The target is a UBP-type domain-containing protein from Actinomycetes.

Target sequence: MRDHSDHAGQAFTLRSMNGCPHAAELPTPEPSPRWETCPDCLESGQHPVQLRLCLSCGNVGCCDSSAGRHATKHAGDTGHQVMRSFQPGESWRWCYSCQSLV

Starting antibody Fv, with VH and VL each numbered sequentially: VH: EVKLVESGGGLVKPGGSLKLSCAASGFTVSDYFMSWVRQTADKRLEWVASIIPEGFILYSGSVKGRFTISRDIARNILYLQMSSLRSEDTAMYYCARIDLRYLAFDHWGQGTLVTVSS VL: DVVVTQTPLSLPVSLGDQASISCRSSEVKVYYNGFNSLEWYLQKPGQSPKLLIYKVSNRAPGVPDRFSGSGSGTDFTLKISRVEAEDLGVYYCFDNYNGRGKFGGGTKLEIK

This is the structural model for those sequences.
């Protein structure tokens, strides 16, 4: 995560109002979840510890505390940068490239 | 019953190191955001560092590069490794849990005192 | 850097009075889903802080309804409609932005 005020006067400075340009580009409304759980975990016989929802496309994957780390893998494979918690009652979001809550 | 118990505070000279521990019970530390918050003698509170379920970490600017937050999931312990200590790091250090629905510090420990003095 | 200013620093009251505490952030915080993580905490003498209000206006479990939070933009207020002895202590607001937060300097609620 980059939080310092060095010479970041380029495009990244424009996100100071929102904090994250990737979150600013997300679809509204957010995509419907494509699955109720992590399908990659089901296919491989793994158990997800917690679930994450990709806010670009609606993919559901397991968190990095899970063996498969499928949400992070999805972000790497697709370039989609923002996920939120898919646990009941939670709404926090993380941007992988900004390394920050958004 | 949720409990957080800090330990490891003490007197240390400037430039020194100290490792704080927070033993958690009644919940699993890796299921929540876990944080350290400190209170100086003038009663000001300052957020220090947080770790989220993924293991991703956020530091305040005042401690970044000098402190390391970590956890031992098997023992259910949160740590704060402090290095290059300065007199302004003198404070009561609290371990706190963030409820993920409220996004607020819903449980605090009793604190452990760190004094950085010659 | 975000600066969070609390006023007053000390608030002497009589029991039964209404009390009002102000928290002002130097920046407008806008979250995608209406998440404003402005919080209020009470620290009674000899105790750790305890959560009173989360997300501007929601009372934490067990907090009496004489406590209410309000505000928007940069200006937020905690009100206590009828101060009781157990309400005495130091009140802190916390302006939580993207997991990084700043506390106000505190307001000591004390008997005249």
């Amino acid at each position: 995560m980059r939080d310092h005020s060095d010479h970041a006067g380029q495009a990244f400075t424009l996100r100071s109002m929102n904090g994250c340009p990737h979150a600013a580009e997300l679809p509204t409304p957010e995509p419907s979840p494509r699955w109720e759980t992590c399908p990659d975990c089901l296919e491989s016989g793994q158990h997800p510890v917690q679930l994450r929802l990709c806010l670009s496309c609606g993919n559901v994957g397991c968190c990095d505390s899970s063996a498969g780390r499928h949400a992070t893998k999805h972000a790497g494979d697709t370039g989609h940068q923002v996920m939120r918690s898919f646990q009941p009652g939670e709404s926090w979001r993380w941007c992988y490239s900004c390394q920050s809550l958004v | 019953e949720v409990k957080l118990v800090e330990s490891g505070g003490g007197l240390v000279k400037p430039g020194g190191s100290l490792k704080l521990s927070c033993a958690a019970s009644g919940f699993t530390v890796s299921d929540y955001f876990m944080s350290w918050v400190r209170q100086t003698a003038d009663k000001r509170l300052e957020w220090v560092a947080s770790i989220i379920p993924e293991g991703f970490i956020l530091y305040s600017g005042s401690v970044k590069g000098r402190f390391t937050i970590s956890r031992d999931i098997a023992r259910n312990i949160l740590y704060l490794q402090m290095s290059s200590l300065r007199s302004e790091d003198t404070a009561m250090y609290y371990c706190a849990r963030i409820d993920l629905r409220y996004l607020a510090f819903d449980h605090w420990g009793q604190g452990t005192l760190v004094t950085v003095s010659s | 850097d975000v600066v969070v200013t609390q006023t007053p620093l000390s608030l002497p009251v009589s029991l039964g009075d209404q009390a009002s505490i102000s928290c002002r952030s130097s920046e407008v915080k806008v979250y995608y889903n209406g998440f404003n993580s402005l919080e209020w905490y009470l620290q009674k003498p000899g105790q750790s802080p305890k959560l009173l209000i989360y997300k501007v206006s929601n009372r934490a479990p067990g907090v009496p309804d004489r406590f209410s939070g309000s505000g928007s933009g940069t200006d937020f207020t905690l009100k206590i409609s009828r101060v009781e002895a157990e309400d005495l202590g130091v009140y802190y607001c916390f302006d939580n932005y993207n997991g990084r937060g700043k506390f106000g300097g505190g307001t000591k609620l004390e008997i005249k």

All structures and binding effects here are model predictions, and experiments might show otherwise.

For the mutant combining VH L100S and VL G99A, binding to the target probably persists about unchanged. The pose shifts, and VH Ser100 keeps the leucine's contact with target Glu90 but not with Trp92, suggesting that a large hydrophobic side chain is dispensable here. VL Ala99, like the glycine, only grazes target Leu101. The starting design remains the reference.

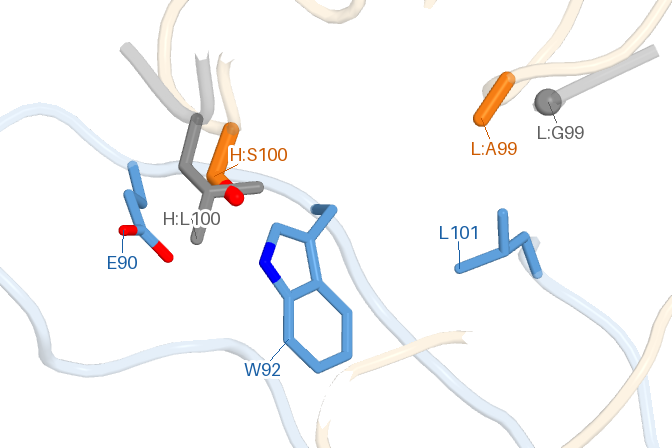
VH L100S and VL G99A with target Glu90, Trp92 and Leu101, showing old side chains in gray, new ones in orange and target residues in blue. Only one of the repeated predictions is pictured each time, with dashes for its possible hydrogen bonds; some don't hold up in repeat predictions, and the text doesn't count them.

When introduced together, VH F33Y and VL Y32W are predicted to impair binding severely. In the reference, VH Phe33 rests against target Trp92 and Leu101, while VL Tyr32 hydrogen-bonds to the backbone of target Ser91 and lies against Arg93. Either larger ring might crowd its site, but the mutant cannot be placed reliably enough to tell.

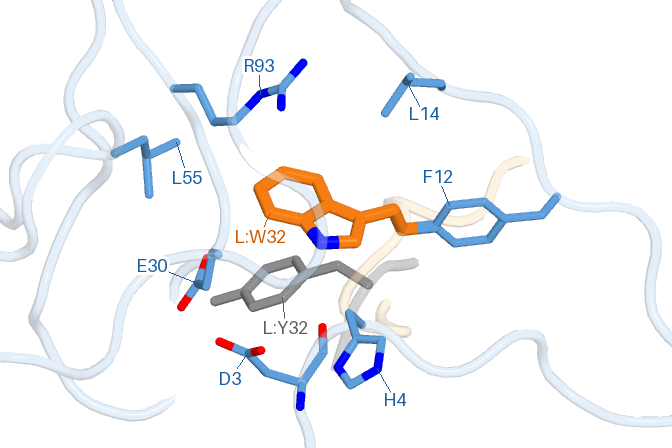
VL Y32W with target residues including Phe12, Leu14 and Arg93.

Judged against the reference, VH P53S and R101E with VL F35Y confer greatly diminished predicted binding. No dependable pose emerges. VH Pro53 normally makes a backbone hydrogen bond to target Ser65, VH Arg101 touches target Gly89, and VL Phe35 has no lasting contact. A loosened CDR-H2 loop or a new negative charge near target Glu90 could be responsible.

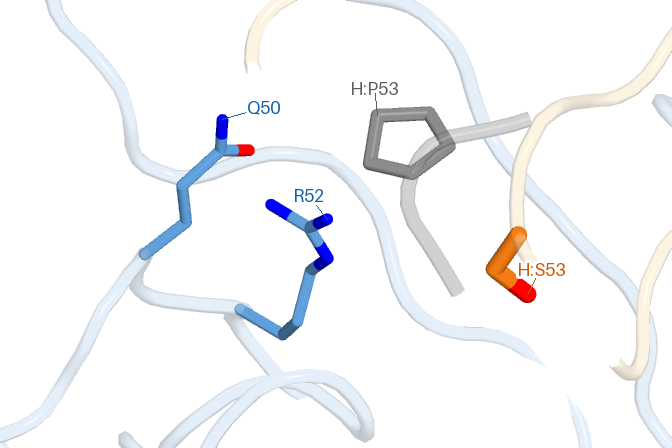
VH P53S overlaid on the reference pose, with target Gln50 and Arg52.

With VH F56L and VL R100L, the binder is expected to hold the target much less firmly. VH Phe56 spans target Trp94 and Tyr96, whereas leucine reaches only Trp94, and in the shifted pose VH Ile52 loses target Trp92. This aromatic patch seems to prefer a ring, although VL position 100, without steady contact either way, may matter indirectly.

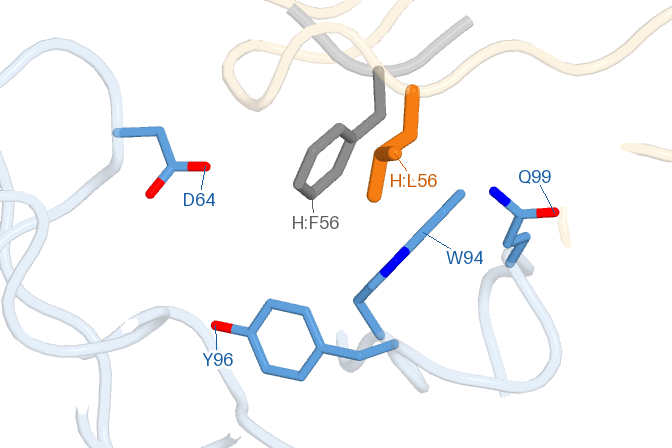
VH F56L with target Asp64, Trp94, Tyr96 and Gln99.

For the VH P53N and VL G99L mutant, binding probably deteriorates sharply, and its placement is uncertain. Asparagine removes the proline's constraint on the loop beside target Ser65, while leucine adds bulk where glycine skims target Leu101. Either could disturb the fit.

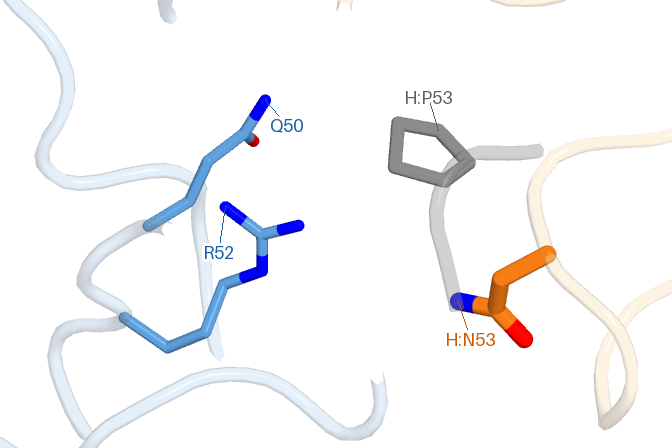
VH P53N overlaid on the reference pose, with target Gln50 and Arg52.

Introducing VH L100G and VL K29F improves predicted binding. VL Lys29 has no steady partner, but phenylalanine settles against target Arg15, plausibly because an aromatic face suits arginine better than another positive charge does. VH Gly100 retains only faint contact with target Glu90 and Trp92. As the pose shifts, VL Ser25 gains a hydrogen bond to target Arg15 and VL Tyr32 loses its bond to target Ser91. This mutant becomes the reference.

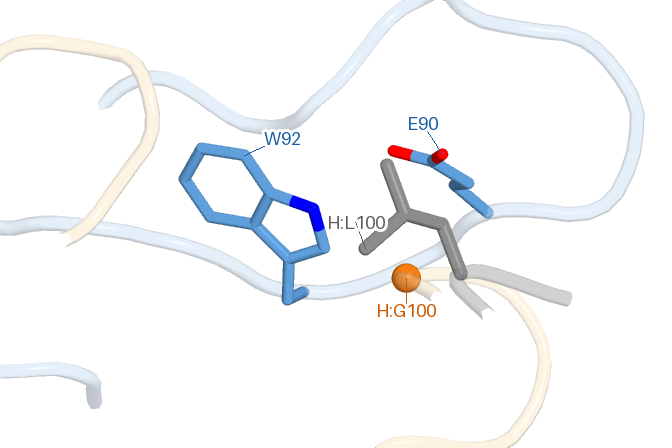
VH L100G with target Glu90 and Trp92.

Relative to this reference, VH F33V and VL Y32I confer far weaker predicted binding. The short valine loses the phenylalanine's contacts with target Trp92 and Leu101. At VL position 32, light contact with target Met17 and Arg93 merely gives way to light contact with Ala24, so the missing VH ring is the likelier cause.

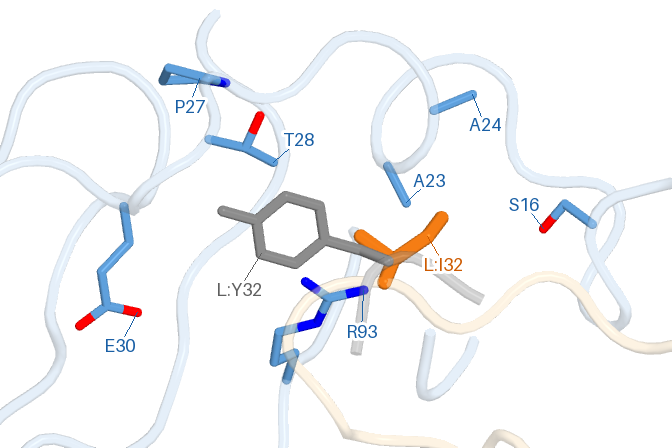
VL Y32I with target residues including Ser16, Ala24 and Arg93.

With VH E54D, F56Y and R101K, the binder is predicted to hold the target more firmly. VH Tyr56 preserves the ring contacts with target Trp94 and Tyr96 and adds hydrogen bonds to Asp64 and Thr72, which phenylalanine cannot supply. The shorter VH Asp54 gives up target Asp64 and Met83 but keeps the salt bridge to Arg52, and VH Lys101 still meets target Gly89. The hydroxyl is an attractive explanation, though it is not tested alone. All three substitutions enter the reference.

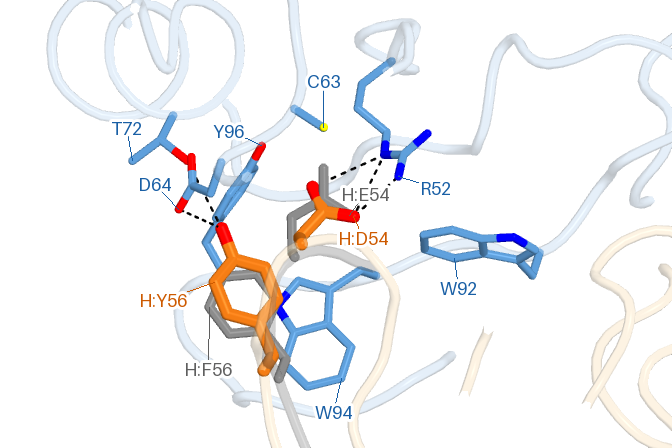
VH E54D and F56Y with target residues including Arg52, Asp64, Thr72, Trp94 and Tyr96.

For the mutant carrying VH D54R and VL G99D, binding probably deteriorates greatly. Arginine replaces the acidic partner of target Arg52 with a like charge, and aspartate brings a charge near the hydrophobic target Leu101. Both seem unfavorable, but the pose is too uncertain to confirm either.

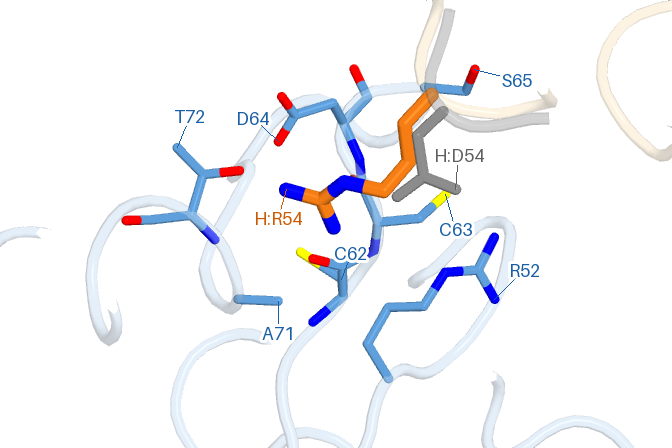
VH D54R overlaid on the reference pose, with target residues including Arg52, Cys63 and Asp64.

When introduced into the reference, VH F33E and VL Y32R are predicted to impair binding heavily, leaving no trustworthy pose. VL Tyr32 has no steady contact to lose in this reference. VH Phe33, however, covers target Trp92 and Leu101, a nonpolar surface that would offer a carboxylate little compensation for shedding water.

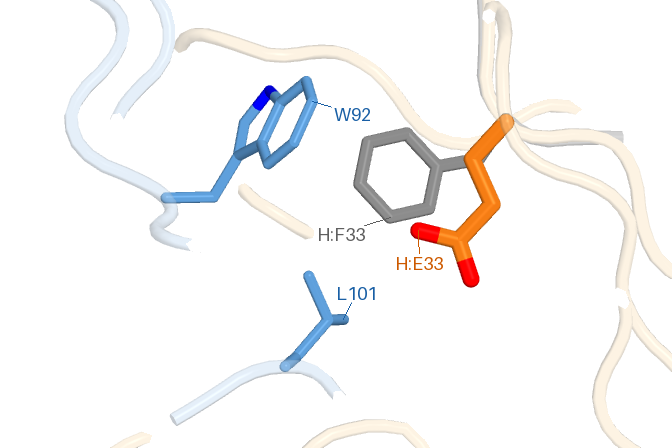
VH F33E overlaid on the reference pose, with target Trp92 and Leu101.

Judged against the reference, VH F33I and Y56K confer diminished predicted binding. In a shifted pose, VH Ile33 keeps target Trp92 but loses Leu101. VH Lys56 forms a salt bridge with target Asp64 and still touches Trp94, yet loses Thr72 and Tyr96. The new ion pair apparently does not make up for the missing rings.

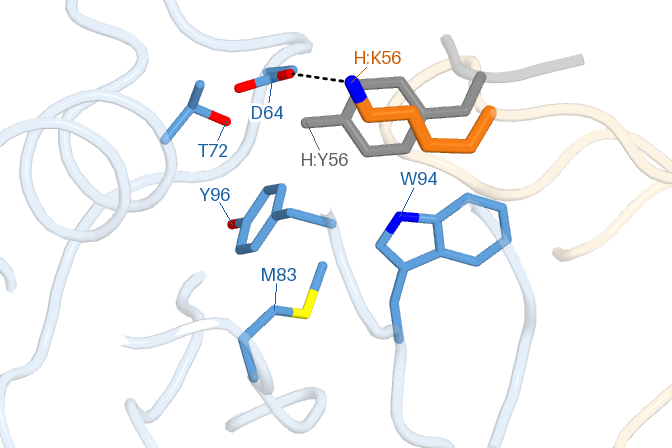
VH Y56K with target Asp64, Thr72, Met83, Trp94 and Tyr96.

With VH D54N, VH Y56I and VL G99S, the binder is expected to hold the target far less firmly. No reliable pose is found. Neutral asparagine cannot sustain the salt bridge to target Arg52, and isoleucine lacks both the ring and the hydroxyl of tyrosine. These losses may matter more than the small addition near target Leu101.

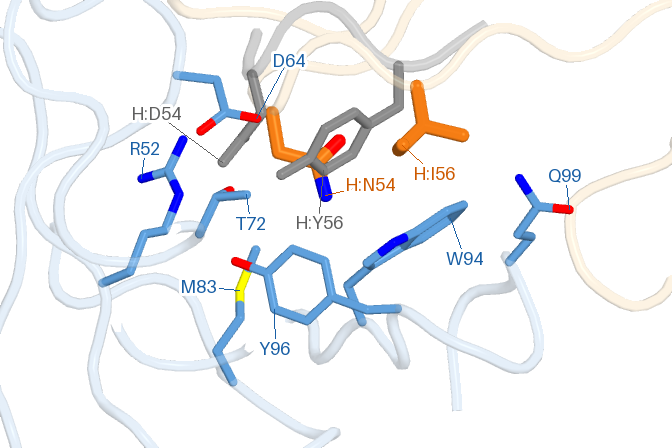
VH D54N and Y56I with target residues including Arg52, Asp64, Trp94 and Tyr96.

For the VH D31N and Y56L mutant, binding probably deteriorates markedly. VH Asn31 preserves the backbone hydrogen bond to target Gln50. VH Leu56 keeps only target Trp94, surrendering Tyr96 and the hydrogen bonds to Asp64 and Thr72. As with the earlier leucine here, loss of the aromatic side chain is the likelier explanation.

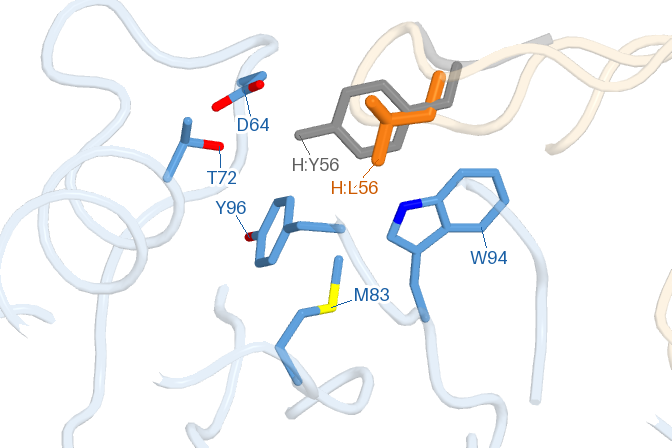
VH Y56L with target Asp64, Thr72, Met83, Trp94 and Tyr96.

Introducing VH S30R and A104T improves predicted binding. VH Ser30 only brushes target Gln50 and Ser65, whereas the longer arginine lies against Val49 and Ser65, perhaps usefully extending the interface. VH position 104 has no steady contact before or after, though an indirect effect is possible. Elsewhere, VH Pro53 exchanges target Trp92 for Gln50, and VL Arg100 gains a hydrogen bond to target Ser100. Both substitutions join the reference.

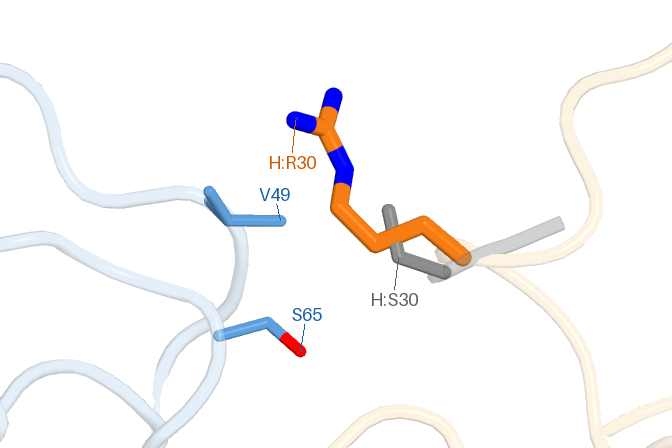
VH S30R with target Val49 and Ser65.

Compared with that reference, VL N33H and N98M confer essentially no change in predicted binding. VL His33 grazes target Ser91 much as asparagine does. VL Met98 keeps target Leu101 and trades a backbone hydrogen bond with Val102 for nonpolar contact, possibly an even exchange. VL Tyr32 also loses the bond to target Ser91 that it has regained in the reference. Neither substitution is kept.

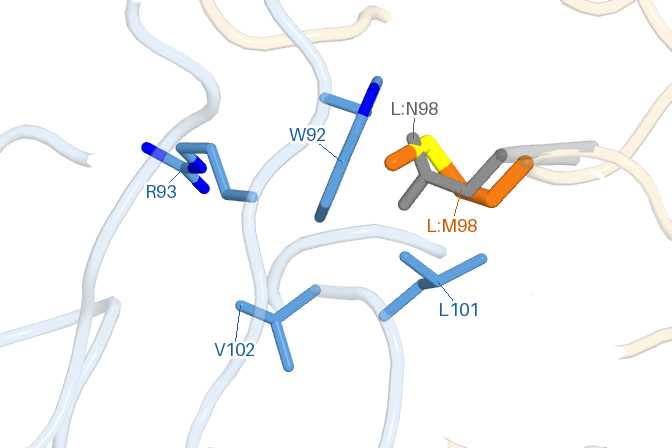
VL N98M with target Trp92, Arg93, Leu101 and Val102.

With VH I52L, VH P53V and VL F29K, the binder is predicted to hold the target much less firmly. VH Leu52 retains target Trp94 but loses Trp92, while VH Val53 keeps the proline's contacts with target Gln50 and Ser65. Restoring VL Lys29 removes the ring from target Arg15, which also loses its contact with VL Val2 and its salt bridge with VL Asp95. VH Tyr56 slips off target Tyr96 as well, so the damage may arise in both chains.

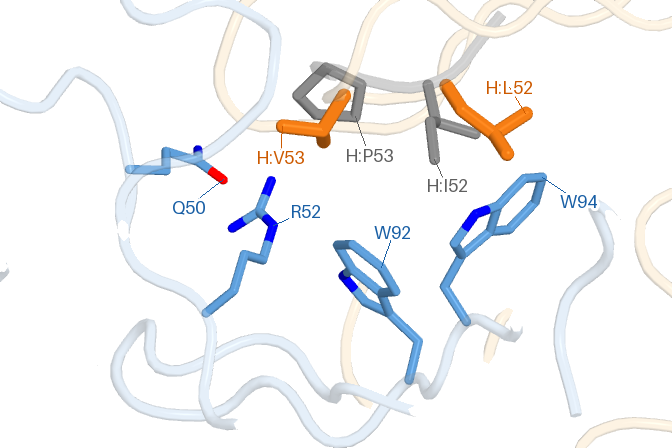
VH P53V and I52L with target Gln50, Arg52, Trp92 and Trp94.

The best design overall carries VH S30R, E54D, F56Y, L100G, R101K and A104T together with VL K29F. Its interface is modelled with confidence, and its predicted binding is far better than that of the starting design.

Final sequence: VH: EVKLVESGGGLVKPGGSLKLSCAASGFTVRDYFMSWVRQTADKRLEWVASIIPDGYILYSGSVKGRFTISRDIARNILYLQMSSLRSEDTAMYYCARIDGKYLTFDHWGQGTLVTVSS VL: DVVVTQTPLSLPVSLGDQASISCRSSEVFVYYNGFNSLEWYLQKPGQSPKLLIYKVSNRAPGVPDRFSGSGSGTDFTLKISRVEAEDLGVYYCFDNYNGRGKFGGGTKLEIK

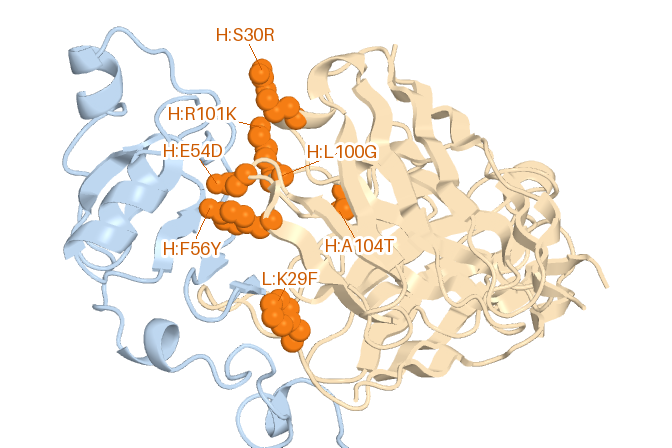
The final complex, with the target in pale blue, the binder in pale orange and side chains that differ from the start as orange spheres.

Because the substitutions come in groups, the preferences at individual positions are inferences. The predictions favor a hydrophobic core over target Trp92, Trp94 and Leu101, built around VH Phe33 and Ile52. Beside it they favor tyrosine at VH 56, with its ring against target Trp94 and Tyr96 and its hydroxyl toward Asp64 and Thr72, and an acid at VH 54 facing target Arg52. At the edges, they favor VH Pro53 and Arg30 near target Ser65, and an aromatic residue at VL 29 joining VL Asp95 around target Arg15. VH 100 can be small, and VL 33 and 98 tolerate some change. The predictions disfavor replacing VH Phe33, even with tyrosine, putting a nonaromatic residue at VH 56, and neutralizing or reversing the charge at VH 54. With less direct evidence, they also argue against replacing VL Tyr32 or adding bulk or charge at VL 99.